The target is the TnpV protein from Lachnospiraceae.

Target sequence: MYYPDLGLSEGTGYSIGKYGRLRRKYLQEERKEEDFRLFLNGELNEHLRRVDEACEQRMEVLIEQMMGRLGVTEQLKAENQMKWVGMTNNIRNLAEEIVVEEIVYQ

Starting antibody Fv, numbered sequentially along each chain: VH: QVQLQQSGAELAKPGASVNLSCKASGYEALFLRNHWVKQRPGQGLEWIGYIYPIIDLTSYNQQFKDKATLTADKSSSTAYMQLSRLTYEDSSVYYCARKPEFNIYSGGGLNVWGTGTTVTVSS VL: DVLMTQIPLSLPVSLGDQASISCRSSQNLLSSRGDTRLEWYLQKPGQSPKLLIYKASDRFSGVPDRFSGSGSGTDFTLKISRVEAEDLGVYYCFQYRIGRRTFGSGTKLEIK

Co-folded model of the target and the binder:
């Protein structure tokens, strides 16, 4: 049975963000039975919203911890802006990898 | 370059616990994710889990969550694995391995490995 | 859990032969960042494993170009164009897209 893709930005008063969209793609590709059940029960948008929220909260925590512990500070930015940008990008990429593995691909 | 030094061989009885250590040394003393891998004699590799001490994060293979406990001491750059309630199935070589942070031009996986610690569980 | 199946389990060769080792994943290994989370490792007798290939096809620093990785999605291949004695050992594929990281069962490359 085929069902249409959901509009991710409307219908609930909440826009589905990046992680909710990744979650939906994962469900459609790897967890079709769960995706179908959530859709039929009218629970899909709320599920995706909760995933978005959990991921954003987790990202904030991880980034703060990594930046603090790895010395990525305003002083580093003033002393070596290119290193600060590179480390910040690396931290965000690593945090996203962790969050997607922990929350989205379950 | 990070180098990993593992603790020496362990001989234990069924039901006991052992503690294995993995000390990082060399250029990159900052902790990255420290992975643990099991290999029974003549058999393949099994991923146990990792610890990322900087953020106190652990992740376990579900098969090992009741067997292994990962901890770390950031001040000594040492990761630890405790194996509990040992059985004969736990007799193996245990490796620690790391994926060092790379600059933007380097990639890789688990490219730094310890030499392994042999655990023998025997009556 | 992601199942990683390697074929063959044992691959007898003569030096100079081509060798081909297959790895299949029960789930797609393409990440949200567009890279494939598949690595290949070689473990020589009595040694720790060492990294050969990451992202399915990228050779790690110092790995000879006779090693090549290919494949996408769920099906992957490691090829050795001309086997040398130093290439003998057990080859493992490894996935790290899903948090329960998994090694394949291993393929022993050995002399006929």
């Amino acid at each position: 049975m085929y069902y249409p893709d959901l509009g991710l930005s409307e219908g609930t008063g909440y826009s589905i963000g990046k992680y909710g969209r990744l979650r939906r793609k994962y469900l459609q590709e790897e967890r079709k039975e769960e995706d179908f059940r959530l859709f039929l029960n009218g629970e899909l948008n709320e599920h995706l919203r909760r995933v978005d929220e959990a991921c954003e909260q987790r990202m904030e925590v991880l980034i703060e911890q990594m930046m603090g512990r790895l010395g990525v500070t305003e002083q580093l930015k003033a002393e070596n802006q290119m290193k600060w940008v590179g480390m910040t990008n690396n931290i965000r990429n690593l945090a996203e990898e962790i969050v997607v593995e922990e929350i989205v691909y379950q | 370059q990070v180098q990993l030094q593992q603790s020496g061989a362990e001989l234990a009885k069924p039901g006991a616990s052992v503690n294995l250590s993995c000390k990082a040394s060399g250029y990159e003393a900052l902790f990255l994710r420290n992975h643990w891998v099991k290999q029974r004699p003549g058999q393949g590799l099994e991923w146990i889990g990792y610890i990322y001490p900087i953020i106190d994060l652990t992740s376990y293979n579900q098969q090992f969550k009741d067997k292994a406990t990962l901890t770390a001491d950031k001040s000594s750059s040492t990761a630890y694995m405790q194996l509990s309630r040992l059985t004969y199935e736990d007799s193996s070589v245990y490796y620690c391995a790391r994926k060092p942070e790379f600059n933007i031009y380097s990639g890789g996986g688990l490219n730094v490995w310890g030499t392994g610690t042999t655990v023998t569980v025997s009556s | 859990d992601v199942l990683m199946t390697q074929i063959p389990l044992s691959l007898p060769v003569s030096l100079g032969d081509q060798a081909s080792i297959s790895c299949r994943s029960s789930q797609n290994l393409l990440s949200s960042r567009g890279d494939t989370r598949l690595e290949w490792y070689l473990q020589k007798p009595g040694q720790s494993p060492k990294l050969l290939i990451y992202k399915a096809s990228d050779r790690f620093s110092g790995v000879p170009d006779r090693f090549s990785g290919s494949g996408s999605g769920t099906d992957f291949t490691l090829k050795i164009s001309r086997v040398e004695a130093e290439d003998l050992g057990v080859y493992y594929c490894f996935q790290y897209r899903i948090g329960r990281r998994t090694f394949g069962s291993g393929t022993k490359l050995e002399i006929k």

All structures and binding effects here are inferred by computation, not observed in experiments.

## Design 1

Can I order aspartate in place of light-chain Arg33 without worrying about losing binding?

Result: No, predicted binding drops relative to the parent sequence (the best so far, here the starting antibody). Arg33, in CDR-L1, hydrogen-bonds to and rests against target Asn93. The shorter, negative aspartate may not supply that contact, but the variant has no reliable pose to inspect.

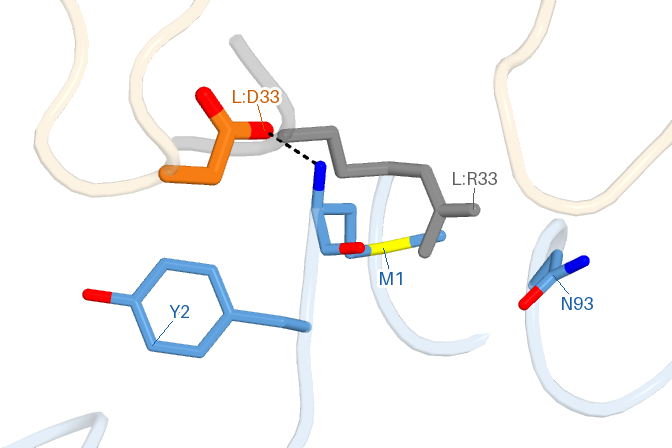
Aspartate in place of light-chain Arg33 near target Asn93, with the old side chain gray, the new one orange and target residues blue. Only one of the repeated predictions is pictured each time, with dashes for its possible hydrogen bonds; the text goes by what most predictions agree on, which may be fewer bonds.

## Design 2

Is phenylalanine in place of heavy-chain Ile54 expected to make the binder stickier?

Result: No, it is predicted to be less sticky. Ile54, in CDR-H2, lies against target Arg69, with a backbone hydrogen bond between them. A rigid ring may fit poorly here, though the variant's placement is too uncertain to tell.

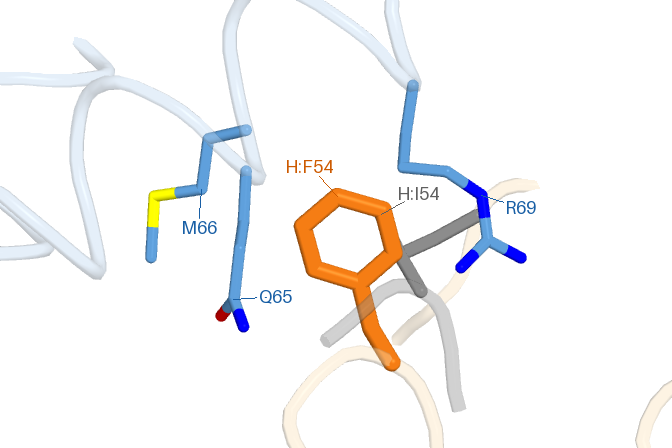
Phenylalanine in place of heavy-chain Ile54, with target Gln65, Met66 and Arg69.

## Design 3

Which is predicted to bind more tightly: the parent sequence, or a design with leucine in place of both heavy-chain Phe31 and Ile54, plus aspartate in place of light-chain Arg33?

Result: The prediction favors the new design, and it becomes the parent sequence. In CDR-H1, Leu31 meets target Leu70, whereas Phe31 had no lasting contact. Leu54 keeps the Arg69 interactions and adds target Met66 and Leu70. Asp33 gives up the Asn93 contact. Since that swap hurt alone, the leucines' nonpolar packing probably explains the gain, though their shares cannot be separated.

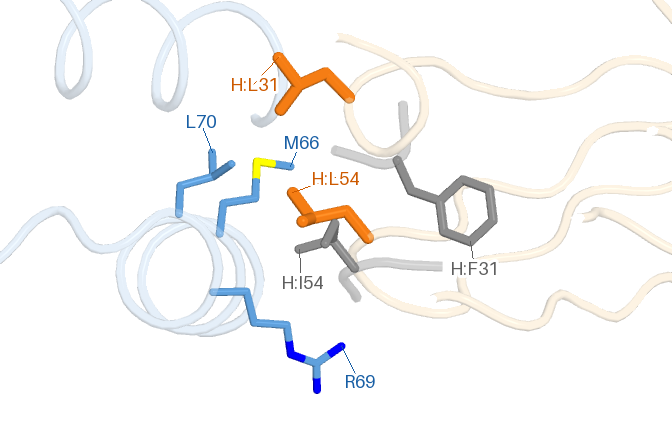
Leucines in place of heavy-chain Phe31 and Ile54, with target Met66, Arg69 and Leu70.

## Design 4

What's the verdict on arginine in place of heavy-chain Ile55, isoleucine in place of heavy-chain Leu57 and arginine in place of light-chain Ser31?

Result: Unfavourable, with much weaker predicted binding. Ile55 normally sits against target Gln65 and Met66, and Leu57 against target Ile98, while Ser31 has no regular partner. Putting charge into a largely nonpolar contact could be costly, but without a dependable pose no single swap can be blamed.

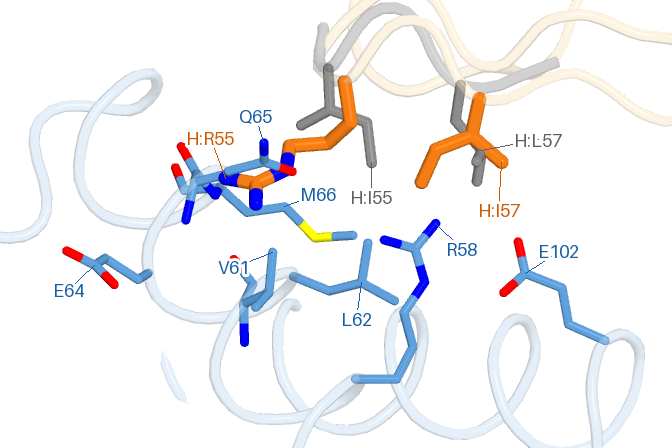
Arginine in place of heavy-chain Ile55 and isoleucine in place of Leu57, laid onto the parent's pose near target Leu62, Gln65 and Met66.

## Design 5

Can I safely order tyrosine in place of heavy-chain Leu54, valine in place of heavy-chain Phe102 and glycine in place of heavy-chain Tyr105?

Result: No, predicted binding falls sharply, and no clear pose emerges. In CDR-H3, Phe102 covers target Leu70, Asn90 and Ile91, while Tyr105 makes no consistent contact. Valine may leave a gap, glycine may loosen the loop, or tyrosine may crowd Leu54's site by target Met66, Arg69 and Leu70.

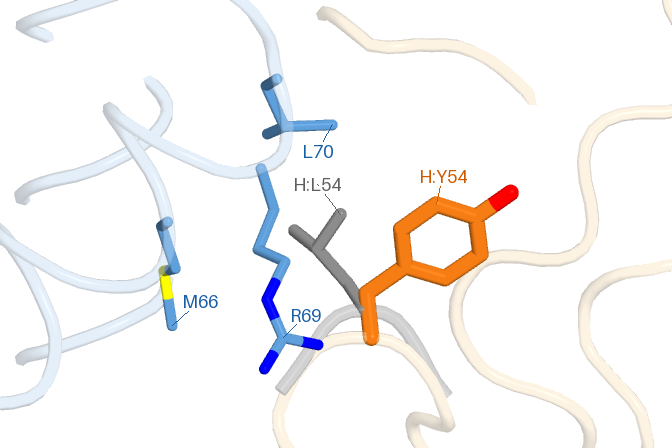
Tyrosine in place of heavy-chain Leu54, with target Met66, Arg69 and Leu70.

## Design 6

Is serine in place of heavy-chain Asp56 expected to make the binder stickier?

Result: No, it is predicted to be far less sticky. Asp56 only grazes target Arg69, and serine loses that touch. Heavy-chain Leu54 also leaves target Met66, and heavy-chain Glu101 approaches the like-charged target Glu97. Aspartate may steady CDR-H2 or attract Arg69, since its faint contact alone hardly explains so large a loss.

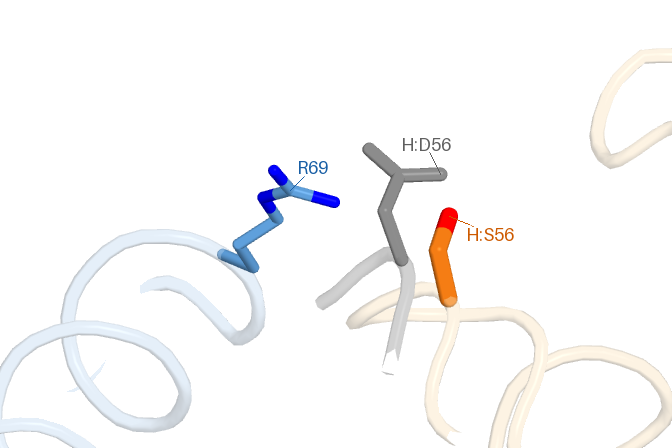
Serine in place of heavy-chain Asp56, with target Arg69.

## Design 7

Which is predicted to bind more tightly: the parent sequence, or a design with tryptophan in place of heavy-chain Leu54, arginine in place of heavy-chain Leu57, methionine in place of light-chain Arg37 and valine in place of light-chain Ile98?

Result: The parent sequence, by a wide predicted margin. Arg37 has no stable contact to lose, but both leucines make nonpolar contacts, and Ile98 lies against target Tyr26 and Tyr105. Extra bulk at 54, charge at 57 or shorter reach at 98 could each hurt; the variant's uncertain pose cannot distinguish them.

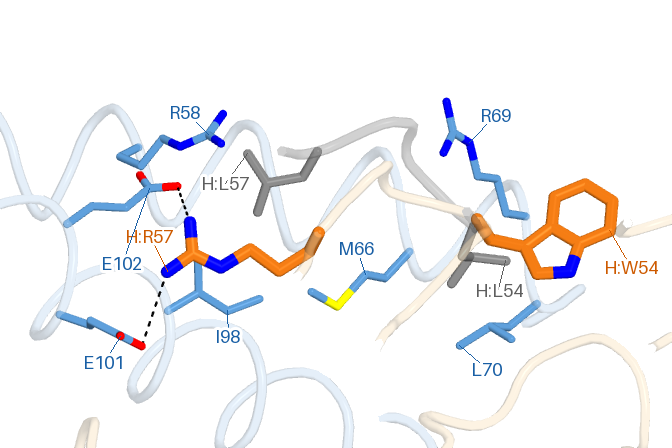
Tryptophan in place of heavy-chain Leu54 and arginine in place of Leu57, with target Met66, Arg69, Leu70 and Ile98.

## Design 8

What's the verdict on tyrosine in place of light-chain Ser31?

Result: Neutral. Predicted binding is about unchanged, and the parent sequence stays. Serine has no regular partner, and tyrosine merely brushes target Glu96, Glu97 and Val100. Light-chain Arg97 also nears the like-charged target Lys25. The ring apparently buries too little surface to help.

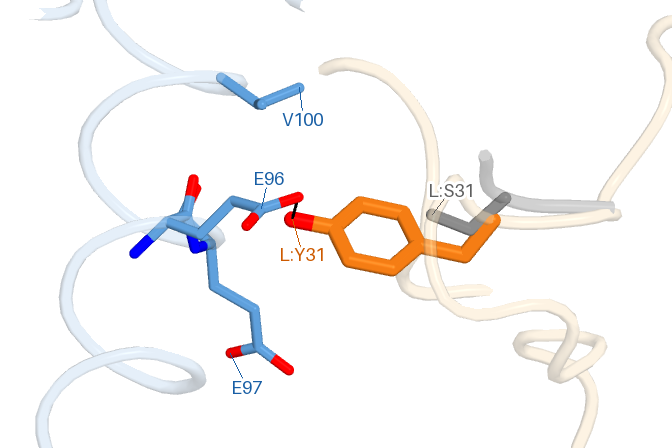
Tyrosine in place of light-chain Ser31 near target Glu96, Glu97 and Val100, with the old binder laid onto the new pose.

## Design 9

Can I order aspartate in place of heavy-chain Leu31, phenylalanine in place of heavy-chain Leu54 and threonine in place of light-chain Ser31 without losing binding?

Result: No, binding is expected to drop. Asp31 trades packing on target Leu70 for a salt bridge with target Arg69. Phe54 touches target Gln65, Met66 and Arg69 but loses Leu70 and the backbone hydrogen bond. Thr31 stays unengaged, and heavy-chain Ile55 gains target Leu62. The new contacts seemingly cannot repay what is lost around Leu70 and Arg69.

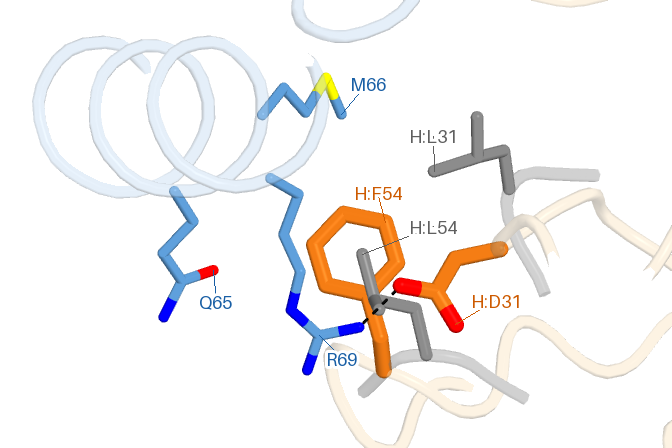
Aspartate in place of heavy-chain Leu31 and phenylalanine in place of Leu54 near target Gln65, Met66 and Arg69, with the old binder laid onto the new pose.

## Design 10

Is tyrosine in place of light-chain Ile98 expected to make the binder stickier?

Result: Yes, far stickier by prediction, and this becomes the parent sequence. This CDR-L3 tyrosine keeps isoleucine's contacts with target Tyr26 and Tyr105, adds target Glu30 and hydrogen-bonds to target Glu29. A ring tipped with a hydroxyl plausibly suits this aromatic and acidic patch. Elsewhere, heavy-chain Asp56 forms a salt bridge with target Arg69, and light-chain Arg100 hydrogen-bonds to target Tyr105's backbone.

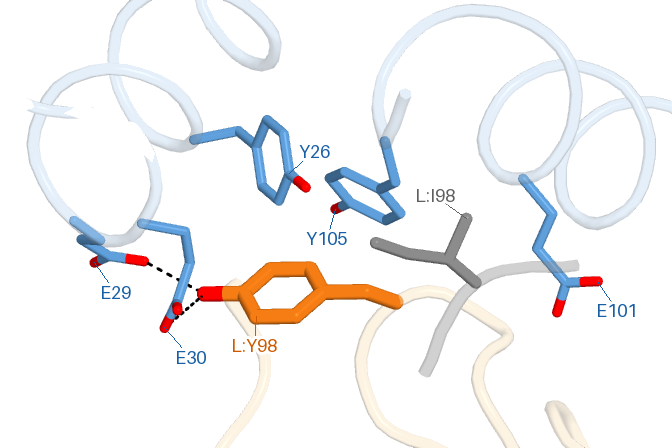
Tyrosine in place of light-chain Ile98, with target Tyr26, Glu29, Glu30 and Tyr105.

## Design 11

Which is predicted to bind more tightly: the parent sequence, or a design with alanine in place of heavy-chain Pro100, aspartate in place of heavy-chain Asn111, histidine in place of light-chain Tyr96 and lysine in place of light-chain Gly99?

Result: The new design has the stronger predicted binding, and all its swaps carry forward. Neither heavy-chain position engages the target before or after. His96 newly skims target Glu97 and Glu101, and Lys99, like glycine, only skims Glu101. Heavy-chain Tyr52 shifts from target Ile98 to Met66, heavy-chain Phe102 shifts from target Leu70 to Leu94, and heavy-chain Ile55 gains target Gln65. Light-chain Tyr98 loses its Glu29 bond. Resettled loops or lysine's charge near an acidic surface may help, but the contacts give no clear explanation.

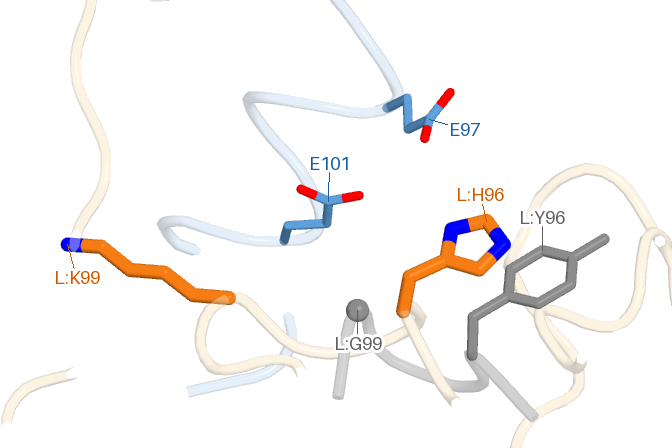
Histidine in place of light-chain Tyr96 and lysine in place of Gly99, with target Glu97 and Glu101.

## Design 12

What's the verdict on isoleucine in place of light-chain Ser31?

Result: Unfavourable, with weaker predicted binding. Isoleucine presses against target Tyr105, which serine now just brushes. However, light-chain Ser32 loses its contact with target Leu22 and its backbone hydrogen bond with Tyr105, and light-chain Arg97 loses its salt bridge with target Glu30. The branched side chain may displace its neighbours.

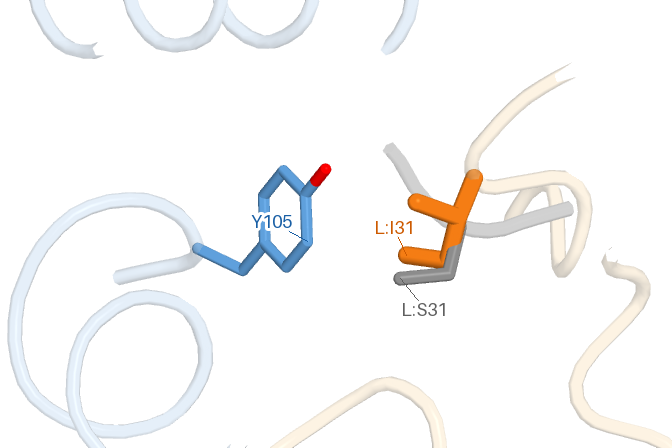
Isoleucine in place of light-chain Ser31, with target Tyr105.

## Design 13

Can I safely order leucine in place of heavy-chain Phe102, with threonine in place of both light-chain Asn28 and Ser31?

Result: No, predicted binding drops. Leu102 keeps target Asn90, Ile91 and Leu94, adding a backbone hydrogen bond with Asn90. But Thr28 loses target Glu30, Thr31 no longer brushes target Tyr105, light-chain Ser32 again lets go, and heavy-chain Ile55 leaves target Met66. Light-chain Arg37 gains a salt bridge with target Glu97, while light-chain Asp33 nears the like-charged target Glu96. Disturbance of CDR-L1 is a plausible cause, though no swap is isolated.

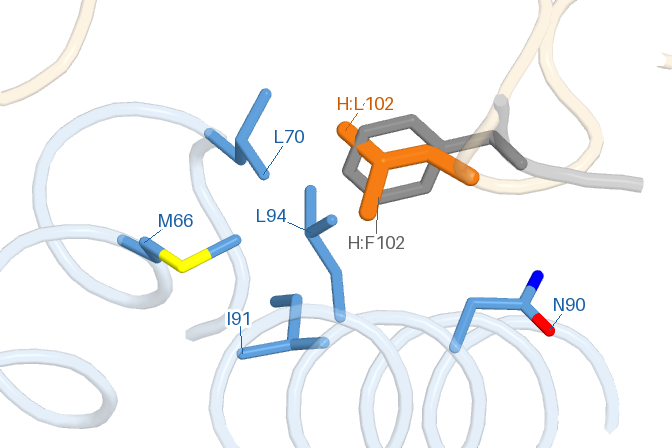
Leucine in place of heavy-chain Phe102, with target Asn90, Ile91 and Leu94.

## Design 14

Are leucine in place of heavy-chain Ile55, glutamate in place of heavy-chain Asp56 and phenylalanine in place of light-chain Tyr98 expected to make the binder stickier?

Result: No, it is predicted to be far less sticky. Leu55 retains target Gln65 and Met66, but Glu56 loses aspartate's light touch on target Arg69. Phe98, lacking a hydroxyl, gives up tyrosine's current hydrogen bond to target Glu30 and its packing on target Tyr105. The latter two swaps are the likelier causes; if Glu56 contributes, charge alone is not enough there.

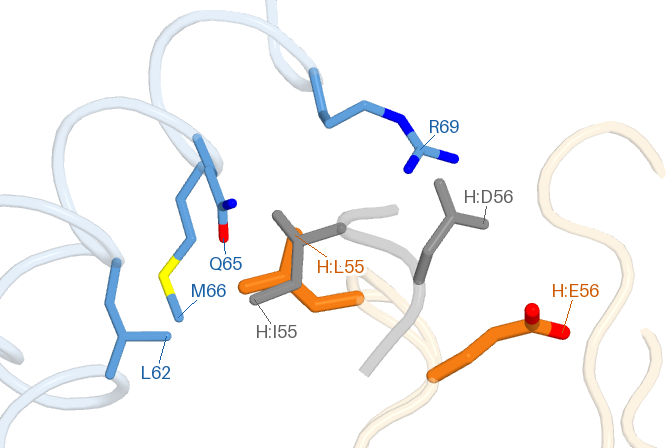
Leucine in place of heavy-chain Ile55 and glutamate in place of Asp56, with target Gln65, Met66 and Arg69.

## Design 15

Which is predicted to bind more tightly: the parent sequence, or a design with aspartate in place of heavy-chain Asn103, tyrosine in place of light-chain Arg37 and proline in place of light-chain Tyr98?

Result: The parent sequence is predicted to bind much more tightly. The variant's pose shifts, with Pro98 meeting target Glu97 and Glu101 instead of Glu30 and Tyr105. Asp103 settles on target Gly86 rather than grazing Asn90, and Tyr37 loses arginine's faint contact with target Glu97. Despite some new contacts, heavy-chain Tyr52 and Ile55 leave target Met66, and light-chain Ser32 leaves target Leu22. Losing the tyrosine anchor probably contributes.

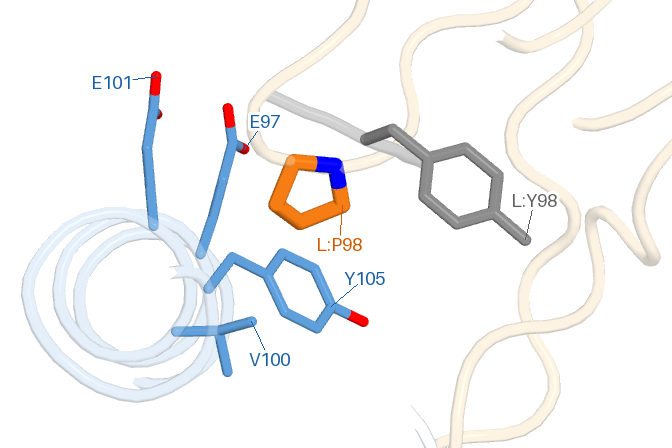
Proline in place of light-chain Tyr98 near target Glu97, Glu101 and Tyr105, with the old binder laid onto the new pose.

## What the target wants

Design 11 is the best overall, combining the swaps of designs 3, 10 and 11. It has a confidently modelled interface and is predicted to bind far better than the starting antibody.

Final sequence: VH: QVQLQQSGAELAKPGASVNLSCKASGYEALLLRNHWVKQRPGQGLEWIGYIYPLIDLTSYNQQFKDKATLTADKSSSTAYMQLSRLTYEDSSVYYCARKAEFNIYSGGGLDVWGTGTTVTVSS VL: DVLMTQIPLSLPVSLGDQASISCRSSQNLLSSDGDTRLEWYLQKPGQSPKLLIYKASDRFSGVPDRFSGSGSGTDFTLKISRVEAEDLGVYYCFQHRYKRRTFGSGTKLEIK

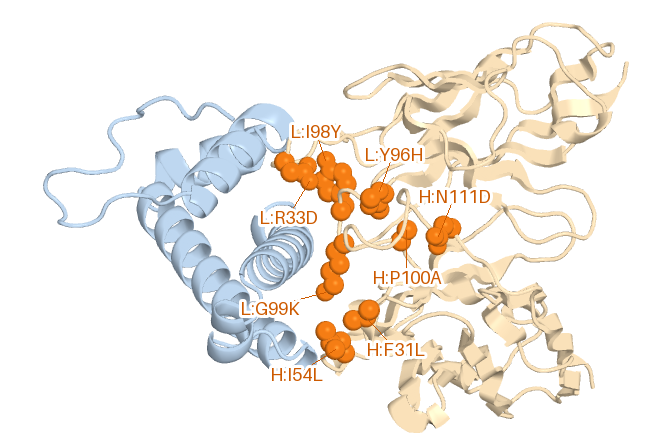
The final complex, with the target pale blue, the binder pale orange and side chains that differ from the start as orange spheres.

The predictions favor nonpolar heavy-chain side chains over target Met66, Leu70, Ile91, Leu94 and Ile98, supplied by Leu31, Tyr52, Leu54, Ile55, Leu57 and Phe102. They also favor keeping heavy-chain Asp56 near target Arg69.

On the light chain, they most clearly favor tyrosine at 98, packing against target Tyr105 and hydrogen-bonding to a nearby glutamate, with Ser32 beside target Leu22. Arginines meet the acidic surface: light-chain Arg97 and Arg101 pair with target Glu30 and Glu101, respectively, and heavy-chain Arg33 with target Glu97.

The predictions argue against aromatic rings at heavy-chain 54, serine at heavy-chain 56 and isoleucine at light-chain 31. More tentatively, since these swaps come only in combination, they discourage charge at heavy-chain 31, 55 and 57 and any replacement of light-chain Tyr98.